Engineer: The binder covers a mostly helical face of an AAA ATPase from Bacillota, along with the adjoining loops. It is an antibody Fv, numbered sequentially along each chain.

The target sequence is: MRYSIQGLTLEETADYCTSRLKIAGCMNEVFTPSALTAIHTITGGILRSINNIAIASLMYSTVRKMQVVDEETVYQANIETGI

The starting design is: VH: EVQLQESGPSLVKPSQTLSLTCSVTGDTSRSYRWSWIRKFPGNKLEYMGYIFKEGITIYHPSLKSRISITRDTSKNQYYLQLNSVTTEDTATYYCASDTDGVWGAGTTVTVSS VL: DIVLTQSPATLSVTPGDSVSLSCRASQSIRKVLHWYQQKSHESPRLLIKYASQLMSGIPSRFSGSGSGTDFTLSINSVETEDFGMYFCQQAYSFPFTFGGGTKLEIK

The predicted pose of the binder on its target:
């Protein structure tokens, strides 16, 4: 596994999120660079936490009918879900 | 409903540390990020850095070696420290709640011998 | 860093005129662009979030449009209280940056 016990770097976190969306068939940018930074900052690169926050952010953005997830979206989703 | 007010010295000597306080009043239940922004002579704005509600800080790369943003949540205060100032740090300094889109009135700091 | 270029630097108009202020980004920032107004001796006031979302309490004569690299703030029928500085700010990628501003002044 390339993703280590010590948590992913910012670049690895960004690559992970992007790759998961491509596997799901999404070719458009969903997370802005500021969102990816926020995800890494909150999670420390820990994969389970990345997945939880990314999913919460996507759900939050869908409810609010937003085109992208930015830093504010990540933090608002994190606050509202209590993660 | 959120109000911010900056306080601190208006004059600082070169090589010293600039220290400012942001005092926040009102309902902060939806605020997640508190920022320091400065406006240079000539109206150029620079986003210096911010502190999240959880205490994590992010700094402008050009300031990273000499900036510190901290907080005292019991006083609802946020602090800026900028080390080793030069005359190029002369500016009006603002604190802001980005979530609410609210800025303080600003405090002008002159760096001069 | 993402550079925001505002034009014109100064816009001289008569109250009642309709105007458009431009903000251009050096790369796509999608819609993560905010507009601020700063009048003399006042703190900046957030007018518009995400290119087009008018903030509560801001008069409906203000509107915003754009996506990607080209953004516009429009004021329909300028009023005397609208004169001052207008800044765009991107929150797409840190460091967040501001445009150089447009001064709206009375002709």

What holds them together?

Analyst: All structures and binding effects here are computed, and none is measured. The target presents an acidic run of D70, E71 and E72. Light-chain Y50 hydrogen-bonds to D70 and E72, while heavy-chain R33 and light-chain K49 form salt bridges with E71 and E72, respectively. Heavy-chain aromatics lie against the target's Y75, and light-chain Y92 spans its E29, T32, P33 and S34.

Engineer: Would heavy-chain I56L change predicted binding from that of the starting design, our running best?

Analyst: No, essentially not. Leucine rests against the target's T41 in CDR-H2 just as isoleucine does. The two are equally large and nonpolar, and moving the branch point seems to matter little. The starting design stays.

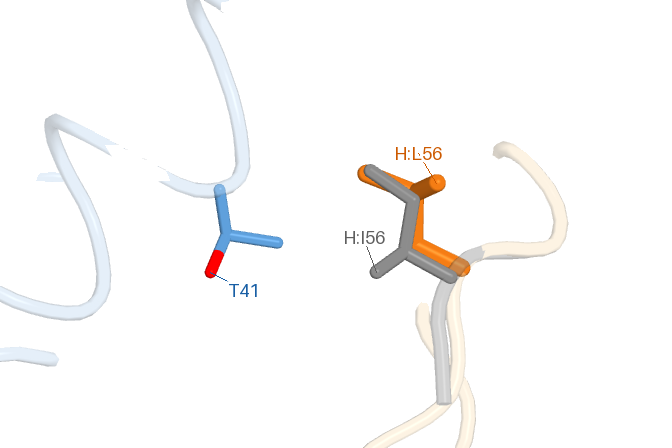
Heavy-chain I56L beside the target's T41, with the old side chain gray, the new one orange and target residues blue. Only one of the repeated predictions is pictured each time, with dashes for its possible hydrogen bonds; the description keeps to bonds found in a majority of the models.

Engineer: Good or bad for predicted binding: light-chain V32W?

Analyst: Very bad. Valine in CDR-L1 sits against the target's D70, and with tryptophan there is no reliable bound arrangement. The double ring is probably too large for the space, so valine stays.

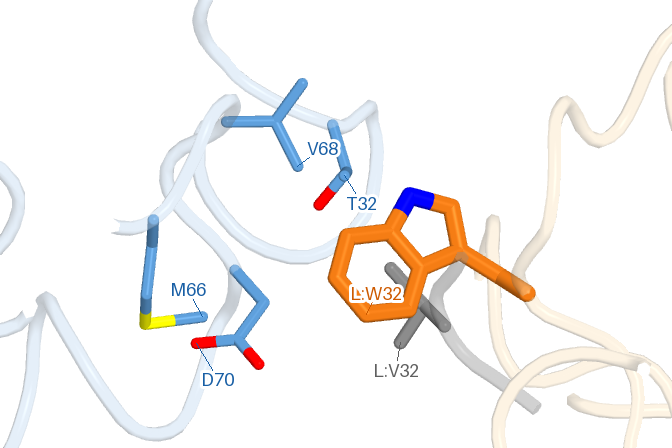
Light-chain V32W with the target's T32, M66, V68 and D70.

Engineer: Any computed penalty or bonus from heavy-chain Y32F?

Analyst: Neither. This CDR-H1 tyrosine lies against the target's E72 and Y75, and phenylalanine does the same while also reaching I79. The ring appears to matter more than the hydroxyl at this stage. The replacement is not carried forward.

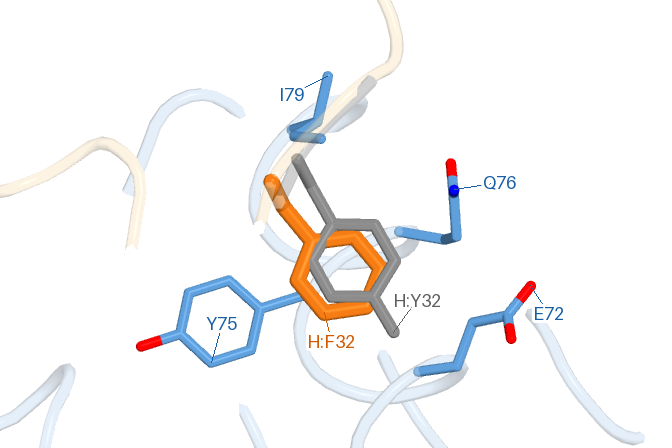
Heavy-chain Y32F with the target's E72, Y75, Q76 and I79.

Engineer: Does light-chain Y50W make this a better binder in the predictions?

Analyst: No, it's about the same. Tryptophan keeps the CDR-L2 tyrosine's contact with the target's M66 and D70 and its hydrogen bond to D70, while the bond to E72 becomes simple packing. Indole also combines a flat ring with a hydrogen-bond donor, which may be why it can stand in. Tyrosine remains.

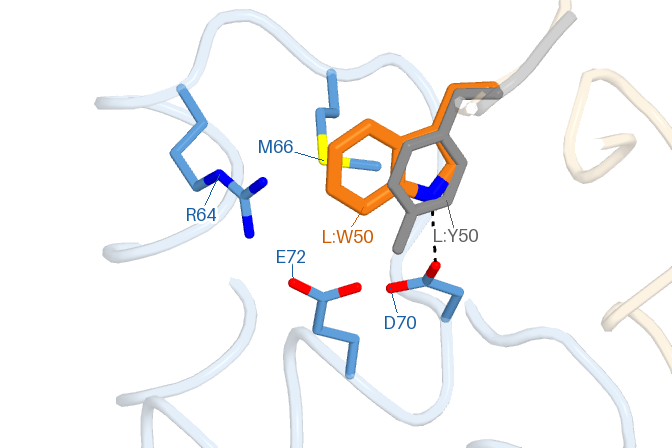
Light-chain Y50W with the target's R64, M66, D70 and E72.

Engineer: Which direction does predicted affinity move with light-chain Y50F?

Analyst: Sharply downward, and the candidate is dropped. The binder no longer settles convincingly on the target. Phenylalanine lacks the hydroxyl that bonds to the target's D70 and E72. Since tryptophan manages with the D70 bond alone, I infer that this is the important one.

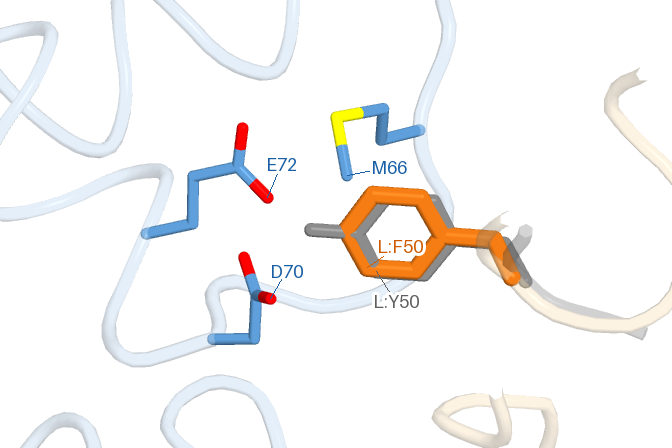
Light-chain Y50F with the target's M66, D70 and E72.

Engineer: Would heavy-chain F52K be expected to bind any differently from the running best?

Analyst: Yes, far more weakly. Phenylalanine in CDR-H2 leans on the target's E71 and Y75, whereas the lysine candidate has no dependable placement. A positive charge might seem suited to E71, but a flexible chain probably cannot replace the ring's broad surface. Phenylalanine stays.

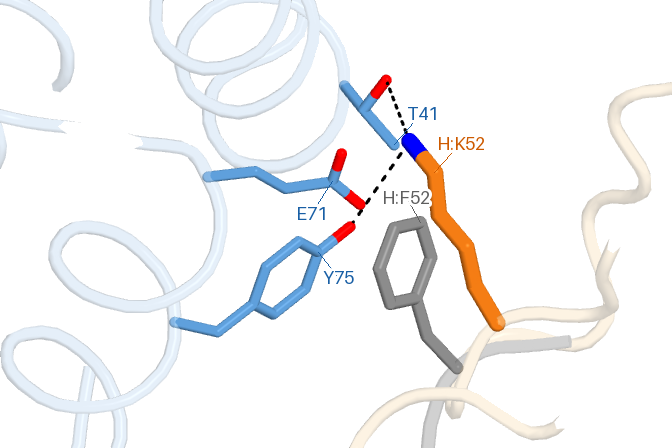
Heavy-chain F52K with the target's T41, E71 and Y75.

Engineer: Is light-chain K31N good or bad for modelled binding?

Analyst: Good, and it becomes the running best. The CDR-L1 lysine only grazes the target's Q67, while asparagine sits against it. A short, neutral amide plausibly fits beside this loop better than a long, charged chain.

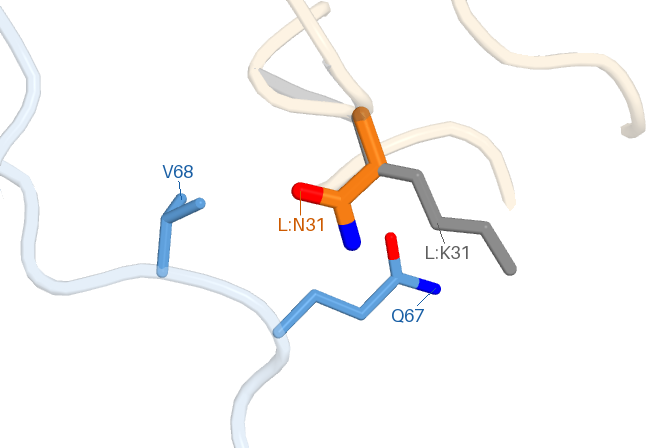
Light-chain K31N with the target's Q67 and V68.

Engineer: With that in place, is there a predicted cost or gain from light-chain Y50R?

Analyst: A large cost. Tyrosine here covers the target's M66 and D70 and hydrogen-bonds to D70, but arginine leaves the complex poorly defined. Arginine can donate hydrogen bonds, so a donor alone seems insufficient. Taken with the phenylalanine and tryptophan results, this suggests a need for ring and donor together. Tyrosine stays.

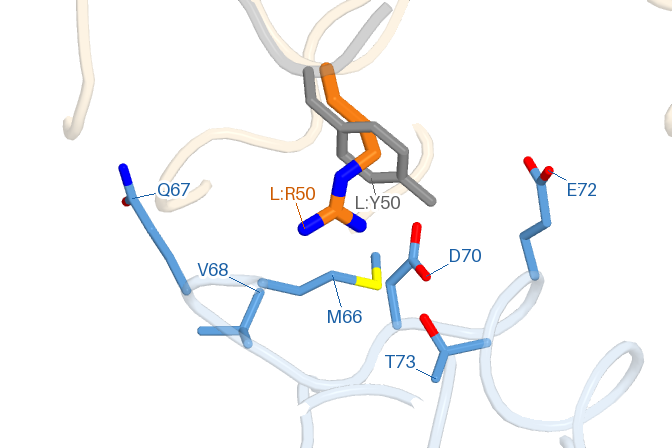
Light-chain Y50R, laid onto the earlier design's pose, with the target's M66, Q67, V68, D70, E72 and T73.

Engineer: Does heavy-chain E54D improve the binder's predicted hold?

Analyst: No, it's much the same. The CDR-H2 glutamate just brushes the target's N78, and the shorter aspartate makes no consistent contact. There seems to be little to lose, and the running best is unchanged.

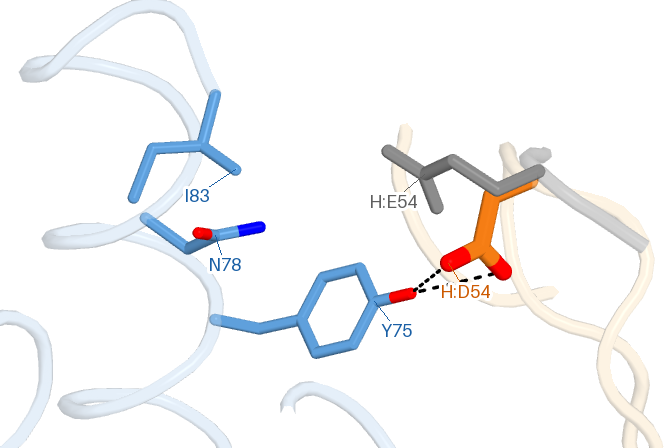
Heavy-chain E54D with the target's Y75, N78 and I83.

Engineer: Where does computed affinity go with heavy-chain I56T?

Analyst: Upward, so this candidate becomes the running best. Both residues touch the target's T41, and the contacts don't explain the gain. Since leucine makes no difference, threonine's smaller size or greater polarity may be what suits the site.

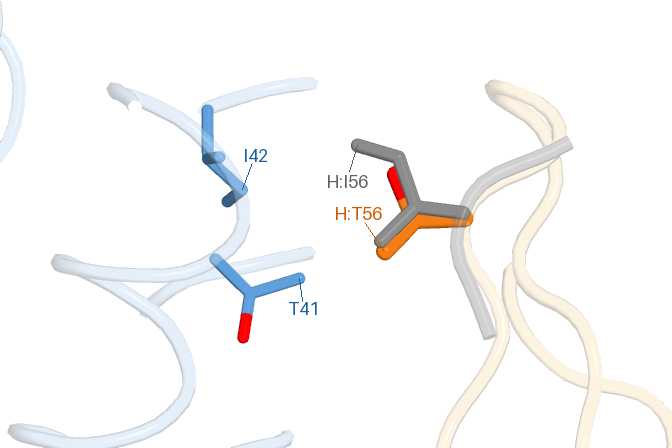
Heavy-chain I56T with the target's T41 and I42.

Engineer: Would light-chain V32Y alter predicted binding?

Analyst: Yes, it would be far weaker. Tyrosine keeps valine's contact with the target's D70, hydrogen-bonds to it and reaches T32 and V68, while heavy-chain I58 gains contact with T37. But light-chain R30 loses its bond to the target's E29 backbone, light-chain N31 leaves Q67, and light-chain K49 loses its salt bridge to E72. A bulky ring seems to make its own contacts at its neighbors' expense, so valine stays.

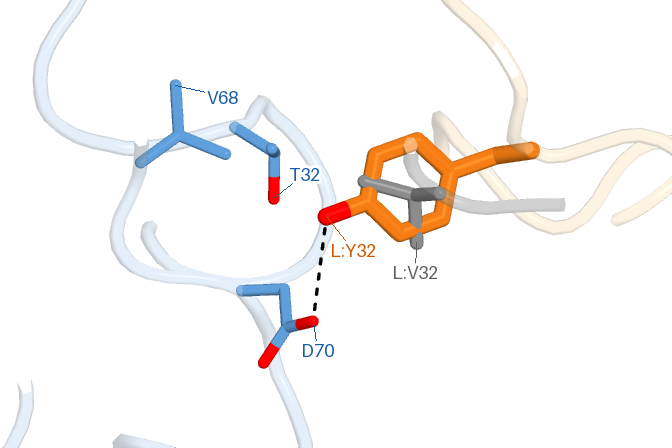
Light-chain V32Y with the target's T32, V68 and D70.

Engineer: Good or bad in the predictions: light-chain F96T?

Analyst: Very bad, and it is set aside. This CDR-L3 phenylalanine presses against the target's S34, and with threonine no trustworthy complex emerges. The small side chain may leave a gap. This position also commonly lies where the antibody chains meet, so the ring may help support the binding surface.

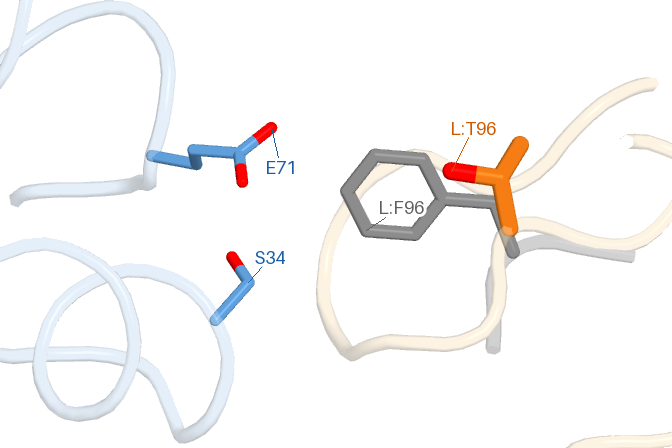
Light-chain F96T, laid onto the earlier design's pose, with the target's S34 and E71.

Engineer: Any modelled penalty or bonus from heavy-chain F52L?

Analyst: A penalty. Leucine keeps phenylalanine's contact with the target's Y75 but loses E71. Heavy-chain Y32 gains contact with Q76 and I79, and heavy-chain Y50 with E71, without making up the difference. With lysine also faring poorly, an aromatic ring seems preferred, and it stays.

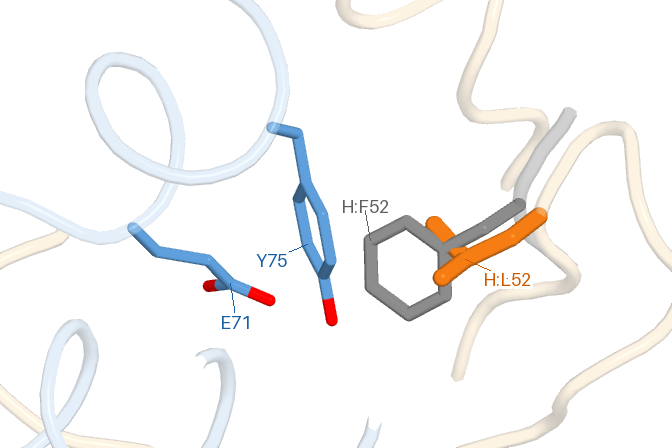
Heavy-chain F52L with the target's E71 and Y75.

Engineer: Is the binder predicted to be better with heavy-chain R33Y?

Analyst: No, worse. The CDR-H1 arginine's salt bridge to the target's E71 gives way to hydrogen bonds and packing with E71 and E72. Heavy-chain Y32 shifts from Y75 to Q76 and I79, and heavy-chain F52 loses E71. Neutral contacts apparently don't repay the lost charge pair and the rearrangement. Arginine remains.

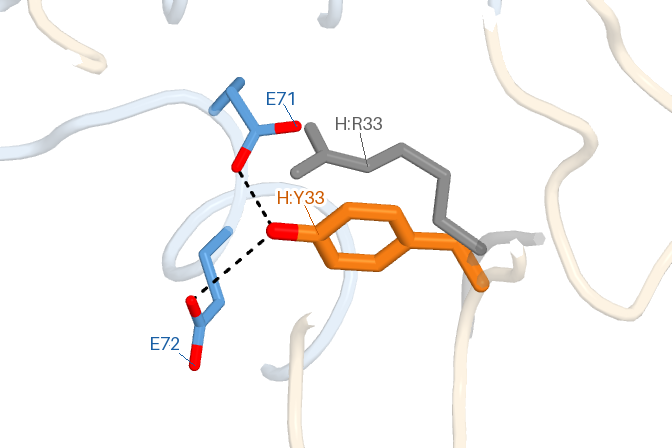
Heavy-chain R33Y with the target's E71 and E72.

Engineer: Which way does light-chain N31R move predicted affinity?

Analyst: Steeply downward. Asparagine nestles against the target's Q67, while arginine leaves the binder's position uncertain. Lysine also does less well than asparagine, which suggests that long, positive side chains are a poor fit here. Asparagine stays.

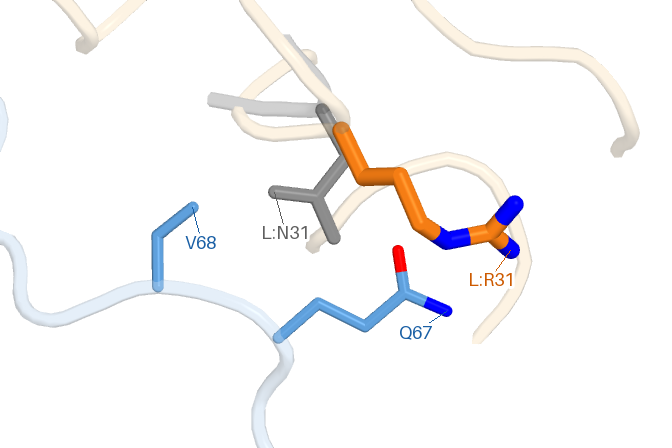
Light-chain N31R with the target's Q67 and V68.

Engineer: Would light-chain F94Y make a difference to computed binding?

Analyst: Yes, it would be stronger, and this is the new running best. The CDR-L3 phenylalanine hardly reaches the target's S34. Tyrosine lies against S34 and T37 and hydrogen-bonds to E71, although heavy-chain F52 loses its E71 contact. The added hydroxyl likely anchors the ring to that carboxylate.

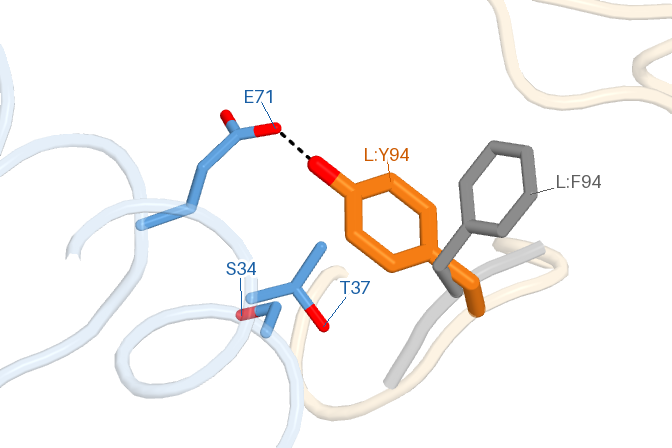
Light-chain F94Y with the target's S34, T37 and E71.

Engineer: Is heavy-chain E54N good or bad for predicted binding?

Analyst: Neither. In the current running best, glutamate hydrogen-bonds to the target's Y75, and asparagine bonds to the backbone of T41 instead. It looks like an even exchange at a tolerant position, and glutamate stays.

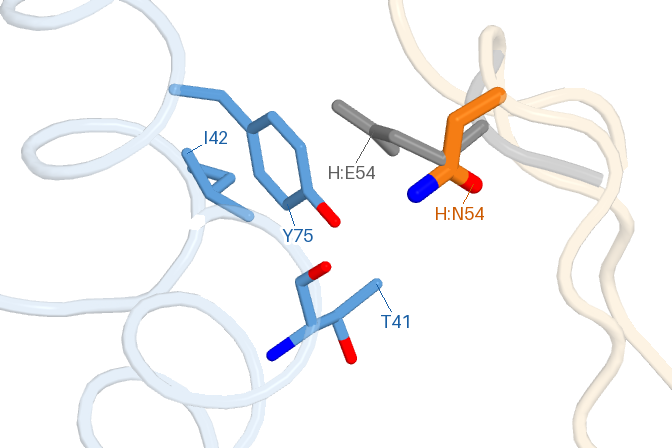
Heavy-chain E54N with the target's T41, I42 and Y75.

Engineer: Which design is best overall?

Analyst: The one combining light-chain K31N, heavy-chain I56T and light-chain F94Y. It is predicted to bind far better than the start, with a confidently modelled interface.

Its sequence is: VH: EVQLQESGPSLVKPSQTLSLTCSVTGDTSRSYRWSWIRKFPGNKLEYMGYIFKEGTTIYHPSLKSRISITRDTSKNQYYLQLNSVTTEDTATYYCASDTDGVWGAGTTVTVSS VL: DIVLTQSPATLSVTPGDSVSLSCRASQSIRNVLHWYQQKSHESPRLLIKYASQLMSGIPSRFSGSGSGTDFTLSINSVETEDFGMYFCQQAYSYPFTFGGGTKLEIK

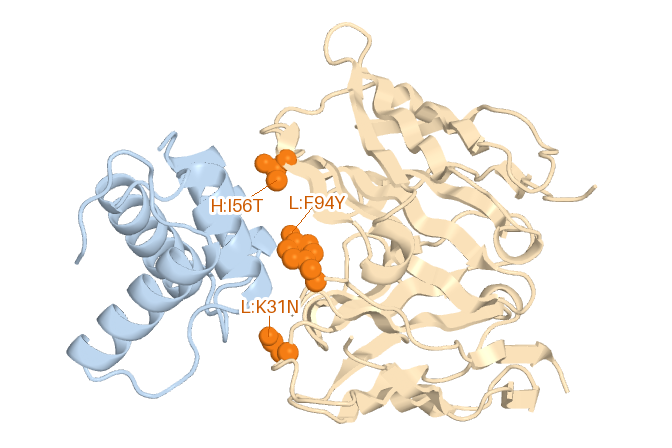
The whole final complex, with the target pale blue, the binder pale orange and the side chains that differ from the start as orange spheres.

Engineer: So what does this target want from a binder?

Analyst: The predictions favor specific partners for its acidic run. The target's D70 suits an aromatic hydrogen-bond donor at light-chain 50, either tyrosine or tryptophan, with compact valine at light-chain 32. Its E71 suits arginine at heavy-chain 33 and tyrosine at light-chain 94. Rings are favored at heavy-chain 52 against Y75 and at light-chain 96 against S34. Smaller polar residues do best at light-chain 31, asparagine beside Q67, and at heavy-chain 56, threonine beside T41.

Light-chain R30, K49 and Y92 and heavy-chain R30 also contribute to the modelled interface, though no replacement tests them. Heavy-chain 54 tolerates aspartate or asparagine, and heavy-chain 32 tolerates phenylalanine.

The predictions argue against bulky rings at light-chain 32, losing the ring or donor at light-chain 50, and giving up the rings at heavy-chain 52 and light-chain 96 or the salt bridge at heavy-chain 33. Acidic as this surface is, they also disfavor positive side chains at light-chain 31, light-chain 50 and heavy-chain 52.